The target is a bacteriohemerythrin from Bacteroidales, possibly a single domain of it: MKIVEWSPKYSVSIKSIDDDHIKLLNTINKLFDSISKGKANAVIYDILNELEQYSNFHFNREETFFRQTNYPESVEHIKEHEAFKQKIQEIKKEVSDNKSIAIPELLGFLSSWLKDHIANSDKAYEEHFKKHGVV

The starting binder is an 85-residue minibinder: MTLKELFEEVYKEMKKYGLDENAEDFRENFNEAYERIKNGEVDSVYKEDLGGIAAFAAVLKLRGEDKKAMRILKEFKKFIEELSQ

Here is the predicted structure of the unmutated complex.
Amino acid sequence: MKIVEWSPKYSVSIKSIDDDHIKLLNTINKLFDSISKGKANAVIYDILNELEQYSNFHFNREETFFRQTNYPESVEHIKEHEAFKQKIQEIKKEVSDNKSIAIPELLGFLSSWLKDHIANSDKAYEEHFKKHGVV
Amino acid sequence: MTLKELFEEVYKEMKKYGLDENAEDFRENFNEAYERIKNGEVDSVYKEDLGGIAAFAAVLKLRGEDKKAMRILKEFKKFIEELSQ
Repeated sequence: MKIVEWSPKYSVSIKSIDDDHIKLLNTINKLFDSISKGKANAVIYDILNELEQYSNFHFNREETFFRQTNYPESVEHIKEHEAFKQKIQEIKKEVSDNKSIAIPELLGFLSSWLKDHIANSDKAYEEHFKKHGVV
Repeated sequence: MTLKELFEEVYKEMKKYGLDENAEDFRENFNEAYERIKNGEVDSVYKEDLGGIAAFAAVLKLRGEDKKAMRILKEFKKFIEELSQ
């Protein structure tokens, strides 16, 4: 069973961005399943690589659209992106230092990211991008 | 509340949310960890076997149960700190 499924509340009506969000949902479900099975240590570095790729591709895509459309809230939005990148590096260090709570903490962080950033901060740019022809 | 009581609450809640297979996996891992704790073998327990409690708190956050999630994480953190002594 998946702990998160795609729903319209995550969509910003732009296929490339929605596809990025779907990849993140799959990563969250994979992480939860591995924790519940006691197998998280075997997959954690693959999960972290997926999240770094997400942050590289997805944030660059959004920030390019911000620049192209002069999105008014871009500075605040980019701060959230930088906080995500910083958190991932903190988790990587904690995992390499063998801190046992780091892996469940990552899942908690990703759950908040989905709720607070994707379903909220990303949703906020939907009308602006539509108005400026971003599809 | 005891660690076993916290586990039983989490187990019931996982099944209530339709996570029955995950709940059984967690129960197996918890039982192994709990026996090690009772035998004083705490060094090997913490990373893999109790993580399901914190993972389920993340599920509760996704479902809008933030108060319950924070209480569960608070109780869990207390036990982890006690085990680390």

The site takes in the target's N-terminal residues, M1 to V4, and two largely helical stretches, F32 to N41 and S100 to K115. The starting binder has no reliable placement on the target. All structures and outcomes here are computed predictions, plausible but untested by experiment.

The first step is N22Y, in the binder's second helix, where the asparagine has no dependable contacts yet. How does predicted binding shift, if at all? It shifts downward. The binder still finds no settled position, so contacts cannot explain the drop, and the starting design stays.

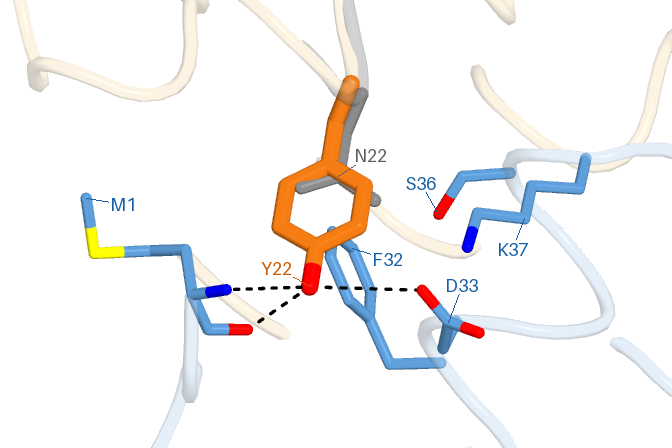
N22Y near target F32, D33 and S36, with the old side chain in gray, the new one in orange and target residues in blue. Dashes in these pictures mark polar contacts in a single prediction; the discussion ignores those that don't recur across predictions.

G51Q gives a side chain to a glycine in the binder's third helix, likewise without known contacts. How would it change engagement with the target? It strengthens modelled engagement, and the binder now takes a definite position. Q51 hydrogen bonds to the backbone of target S100 and rests against P104, so its reach and amide tip probably supply an anchor that glycine cannot. G51Q is carried forward.

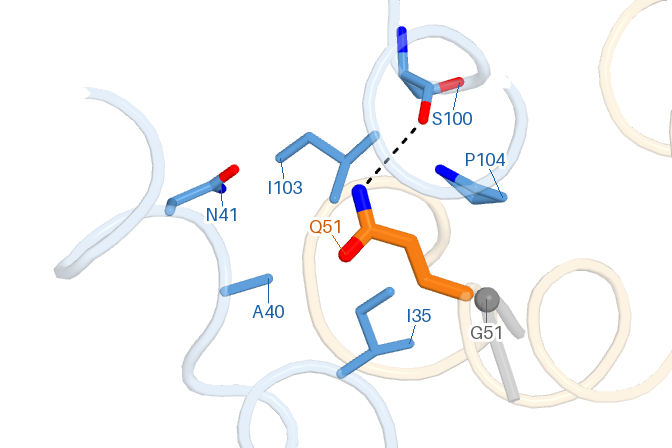
G51Q with target S100, I103 and P104.

In this docked design, binder N22 lies against target M1, F32 and S36 and hydrogen bonds to S36. How does N22Y stack up now against the best design so far? It is predicted to fall behind. The placement becomes uncertain again, perhaps because the ring is too bulky for the spot asparagine fills.

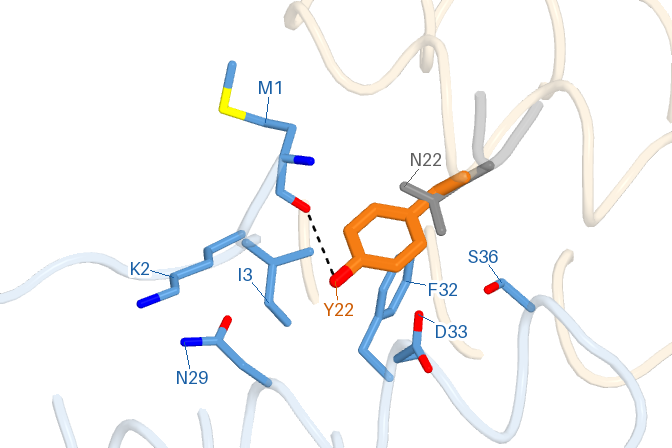
N22Y with target M1, F32, D33 and S36.

A54Q lengthens a third-helix alanine that touches target P104. Does predicted binding move? It hardly shifts. Glutamine also touches P104, while elsewhere binder K47, K61 and L62 lose contacts with target S100, S112 and I3, respectively. The longer side chain seems to add nothing useful and is not kept.

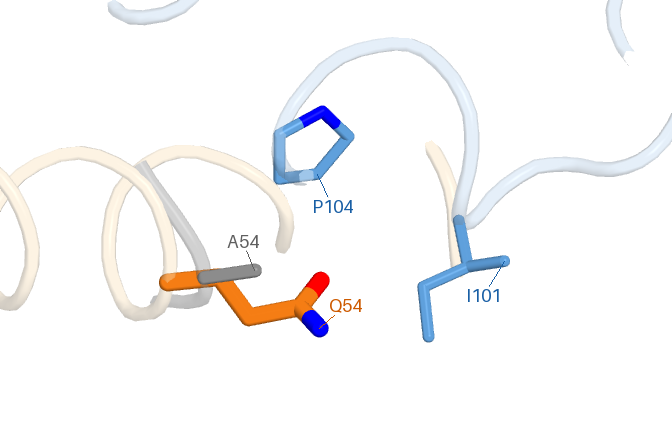
A54Q with target I101 and P104.

N22V/G52A replaces the asparagine bonded to target S36, along with a third-helix glycine that grazes target I35. What would the pair do to engagement? It weakens predicted engagement sharply, leaving no reliable placement. Valine cannot make the side-chain hydrogen bond, and alanine may crowd I35, but the two effects cannot be separated.

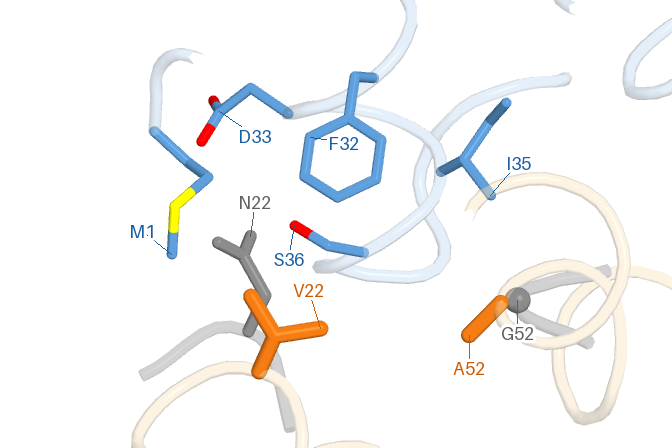
N22V/G52A with target F32, I35 and S36.

K61F/R63H changes the end of the binder's third helix. K61 hydrogen bonds to target S112 and, through its backbone, to K115, while R63 bonds to the backbone of target I3. How does this variant compare? Its modelled binding trails the best design so far. F61 keeps the backbone bond and leans on target G108, but the S112 bond is gone and H63 has no lasting contact. Either lost bond could account for the decline.

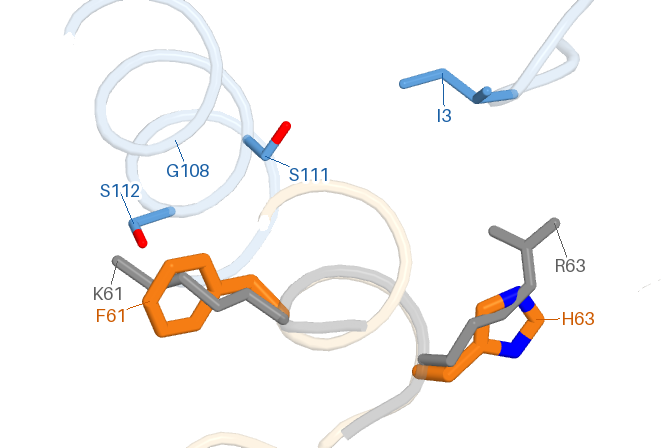
K61F/R63H with target I3, G108, S111 and S112.

N22Q keeps the amide that binder N22 offers to target S36 but sets it one carbon farther out. Which way does predicted binding go? It drops steeply, and the binder no longer docks reliably. Length evidently matters here as well as polarity.

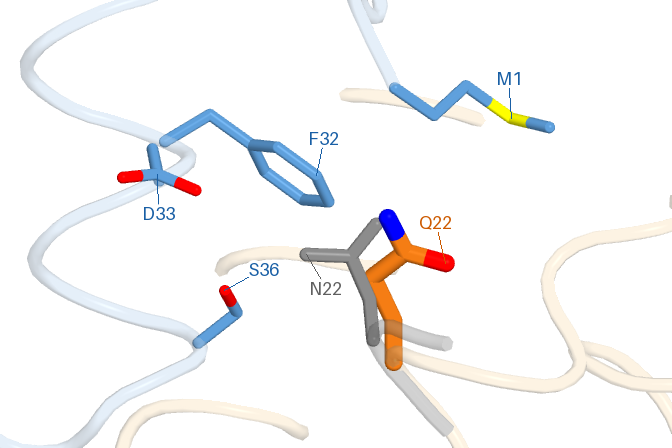
N22Q with target M1, F32, D33 and S36.

N22Y/K47L pairs tyrosine at the binder position beside target F32 and S36 with leucine in place of a third-helix lysine that lies against target S100. How would engagement respond? It weakens in the prediction, with no settled placement. N22Y does the same alone, so this says little about the leucine.

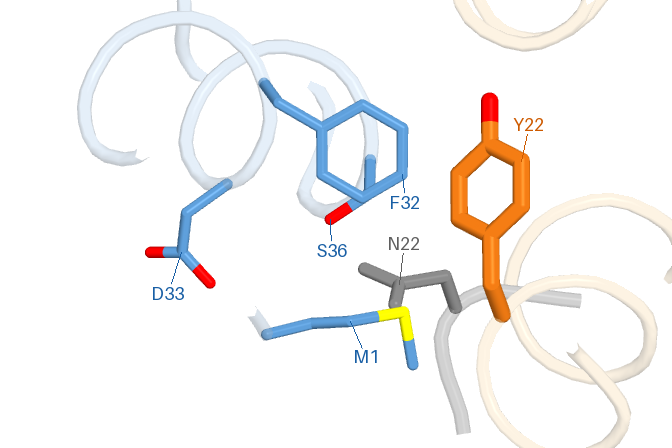
N22Y with target M1, F32, D33 and S36.

N22I puts a branched hydrocarbon where the binder's asparagine meets target M1, F32 and S36. Where does it stand against the best design so far? It is predicted to be far behind, again without a dependable placement. Hydrophobic neighbors apparently do not make up for losing a short polar side chain.

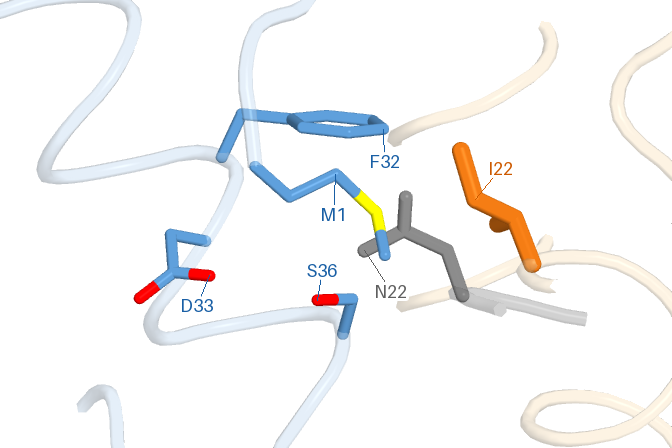
N22I with target M1, F32, D33 and S36.

F76Y/S84L alters the binder's fourth helix, where F76 rests on target I101 and S84 makes no consistent contact. Is there a shift in predicted binding? It shifts upward. Y76 still rests on I101 and L84 stays clear of the target, but binder F26 gains a backbone-to-backbone hydrogen bond with target S36, and binder E48 meets target G38. The benefit may be an indirect change in seating that cannot be assigned to either substitution. Both are carried forward.

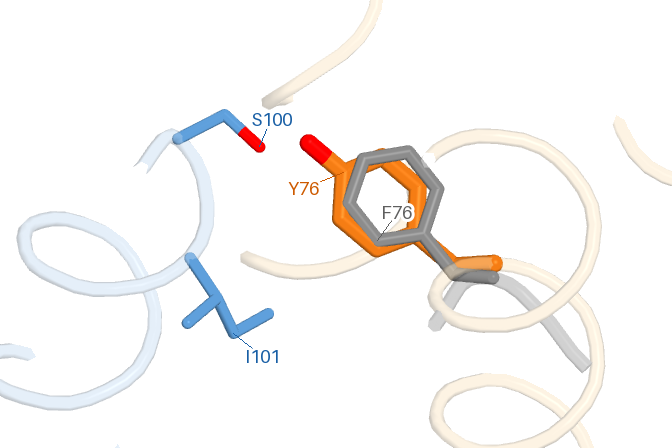
F76Y with target S100 and I101.

Binder N22 now hydrogen bonds to both D33 and S36 of the target and sits against F32. How would N22Y affect engagement in this setting? It greatly weakens modelled engagement. The tyrosine variant does dock, bonding to target D33 and the backbone of M1, but the S36 bond disappears. Binder L19 also leaves target I3 and F32, and binder D25 leaves K37. The ring seems to fit only by displacing its neighbors.

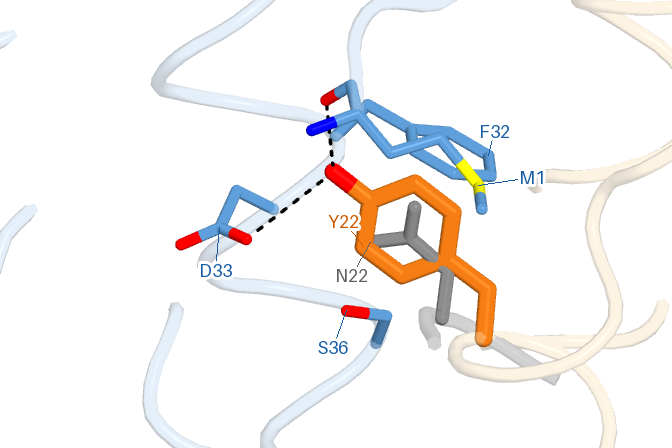
N22Y with target M1, F32, D33 and S36.

E48F/L62W brings two aromatic side chains into the third helix. Binder E48 touches target G38 and hydrogen bonds to N41, and binder L62 nestles against target I3 and S111. How does the pair measure up? It comes out behind in predicted binding. F48 touches N41 without bonding, and W62 trades I3 for target L114 and K115. Some contacts appear elsewhere, but binder K61 loses its bond to target S112. Lost polar bonds, excess bulk or both may be responsible.

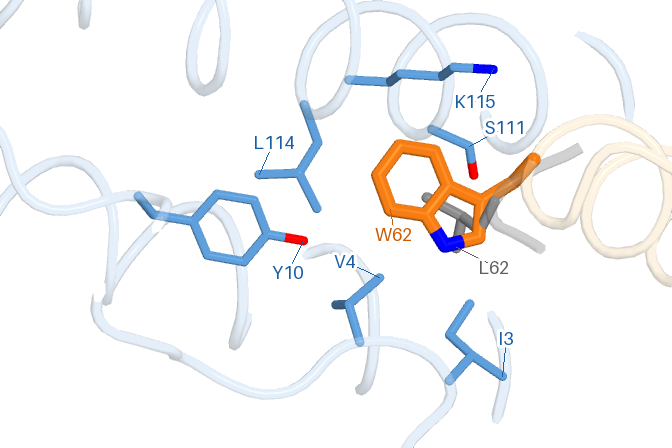
L62W with target I3, S111, L114 and K115.

A54G/A58G removes third-helix methyl groups that touch target P104 and L107, respectively. What happens to predicted binding? It rises. G54 only brushes P104, while the backbone of G58 hydrogen bonds to target S111. Binder K61 reaches target G108 and Y76 reaches P104, although other contacts lapse, including the bond from Q51 to target S100. Glycine usually costs helix stability, but here it may let the helices approach more closely. Both substitutions are kept, with their separate shares unknown.

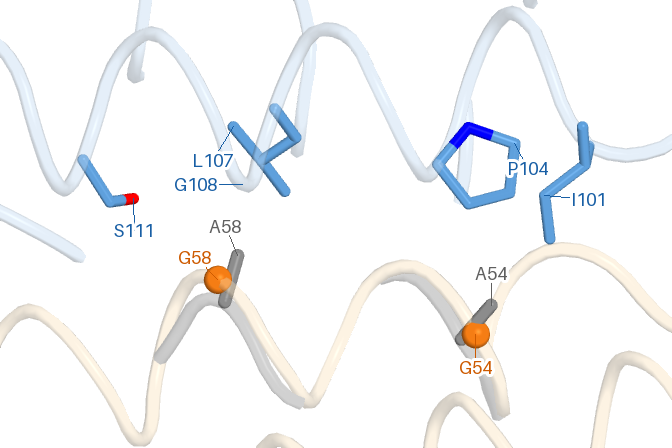
A54G/A58G with target P104, L107, G108 and S111.

N29D places a charge on a second-helix residue that hydrogen bonds to the backbone of target S36 and K37. How would that alter engagement? It weakens predicted engagement severely. D29 scarcely reaches S36, binder M14 and L19 come away from target F32, and binder N22 loses its bond to D33. Asparagine can donate hydrogen bonds to backbone carbonyls and aspartate cannot, which probably explains the loss despite their similar shapes.

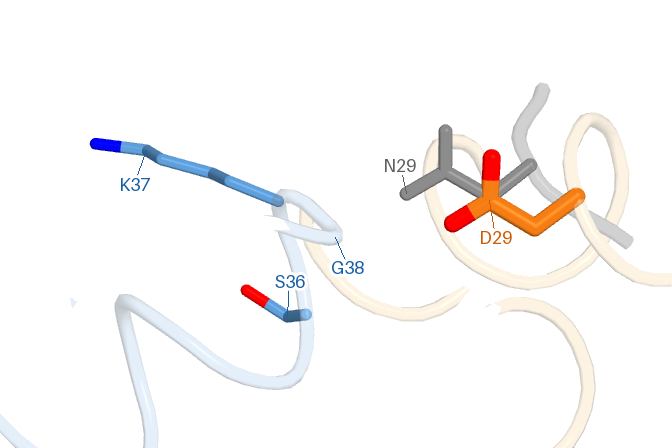
N29D with target S36, K37 and G38.

Y76H shrinks the binder ring that covers target I101 and P104. How does it fare against the best design so far? The two are roughly level in predicted binding. H76 touches only I101, while binder Q51 regains its bond to the target S100 backbone. The position seems to tolerate different rings, and tyrosine stays.

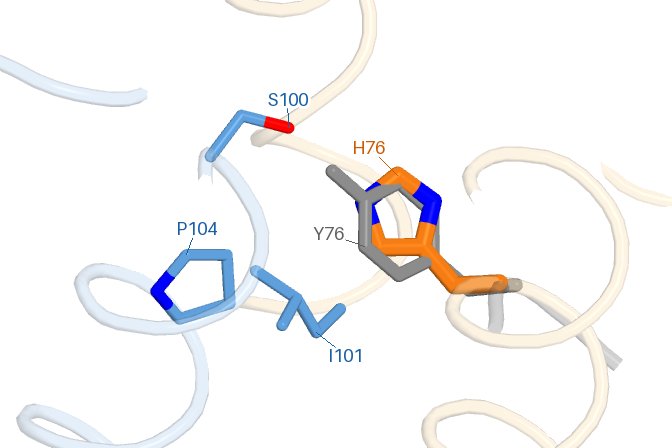
Y76H with target S100, I101 and P104.

L62F enlarges the binder leucine that sits against target I3 and S111. Does modelled binding shift? It shifts far downward. F62 keeps those neighbors and adds target V4, I28, L110 and L114, yet binder G58 loses its bond to target S111, and binder K61 lets go of G108 and K115. The ring probably buries itself at the expense of the surrounding helix's fit.

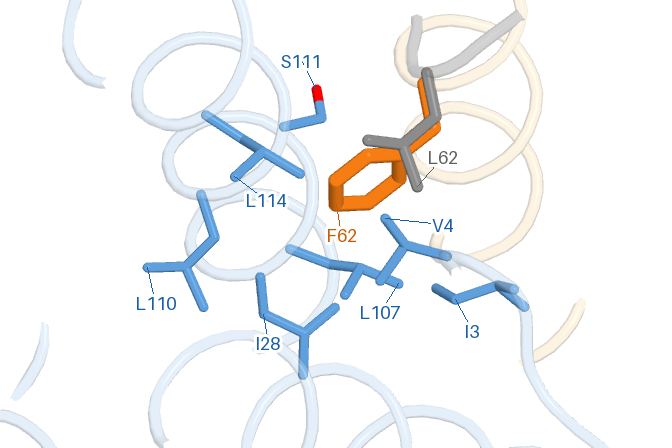
L62F with target I3, V4, I28, L110, S111 and L114.

L19Q/L62H makes two binder leucines polar: L19, in a loop against target I3 and F32, and L62, against I3 and S111. What would this do to engagement? Predicted engagement falls a long way. Q19 bonds to the target K2 backbone but leaves F32, and H62 moves to target V4 and L114 and bonds to Y10. Other contacts form, but binder N22, N29 and Q51 lose their holds on target S36, K37 and P104, respectively. The new bonds seem a poor trade for hydrophobic packing, though neither substitution is tested alone.

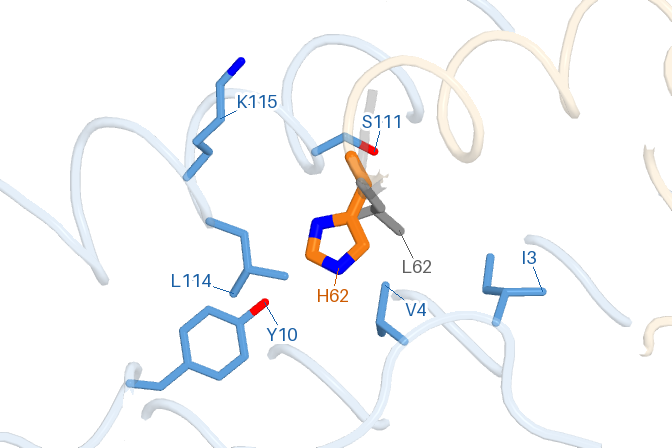
L62H with target I3, V4, Y10, S111 and L114.

M14F/L19A changes two binder residues that cover target F32, first-helix M14 and loop L19, which also touches target I3. Where does this variant rank? Its predicted binding is well behind the best design so far. F14 stays on F32, but A19 merely skims target M1, and the backbone bonds from binder F26 to target S36 and from K61 to K115 vanish. Uncovering the hydrophobic patch is a plausible cause, though the added ring may contribute.

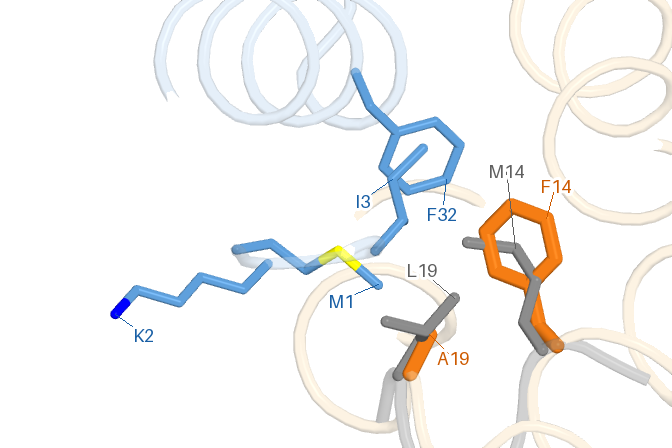
M14F/L19A with target M1, I3 and F32.

K47L, by itself, replaces a binder lysine that lies against target S100 and hydrogen bonds to the backbone of N98. How does predicted binding respond? It moves upward. L47 gives up that bond but stays on S100, binder Q51 recovers its bond to the S100 backbone, and binder I80 meets target I101. A compact, uncharged side chain may let this edge settle more snugly. K47L is kept.

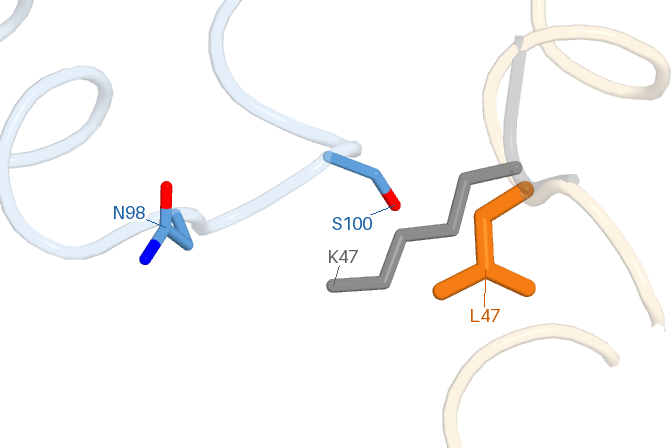
K47L with target N98 and S100.

The best design overall carries K47L/G51Q/A54G/A58G/F76Y/S84L. It is predicted to bind far better than the start, with a well-defined interface: MTLKELFEEVYKEMKKYGLDENAEDFRENFNEAYERIKNGEVDSVYLEDLQGIGAFAGVLKLRGEDKKAMRILKEYKKFIEELLQ

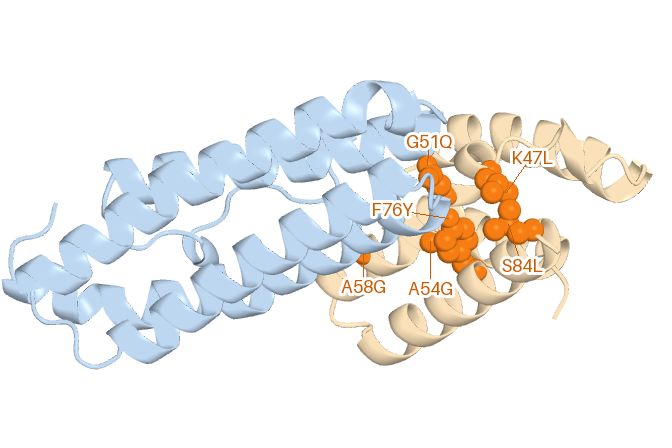
The final complex, with the target in pale blue, the binder in pale orange and the side chains that differ from the start as orange spheres.

For this target, the predictions favor hydrophobic cover over I3 and F32, supplied by binder M14, L19, A55, V59 and L62. Beside that patch they favor asparagine at binder positions 22 and 29, bonding to target D33, S36 and the K37 backbone. Against target S100 to P104, they favor glutamine at binder position 51 and leucine at 47, with a ring at 76 resting on I101. Glycines at 54 and 58, taken together, suit the close approach to the target helix running from P104 to S111. Polar contacts line the edges, from binder E48 to target N41, R63 to the I3 backbone, and K61 and D66 to K115, the latter a salt bridge.

The predictions disfavor longer or hydrophobic side chains at binder position 22, aspartate at 29 and rings at 62. Variants that also make position 19 small or polar, or strip the polar side chains from 48 or from 61 and 63, lose ground too, though those changes come only in pairs. Extra contacts at one position appear to be worth little when they unseat its neighbors.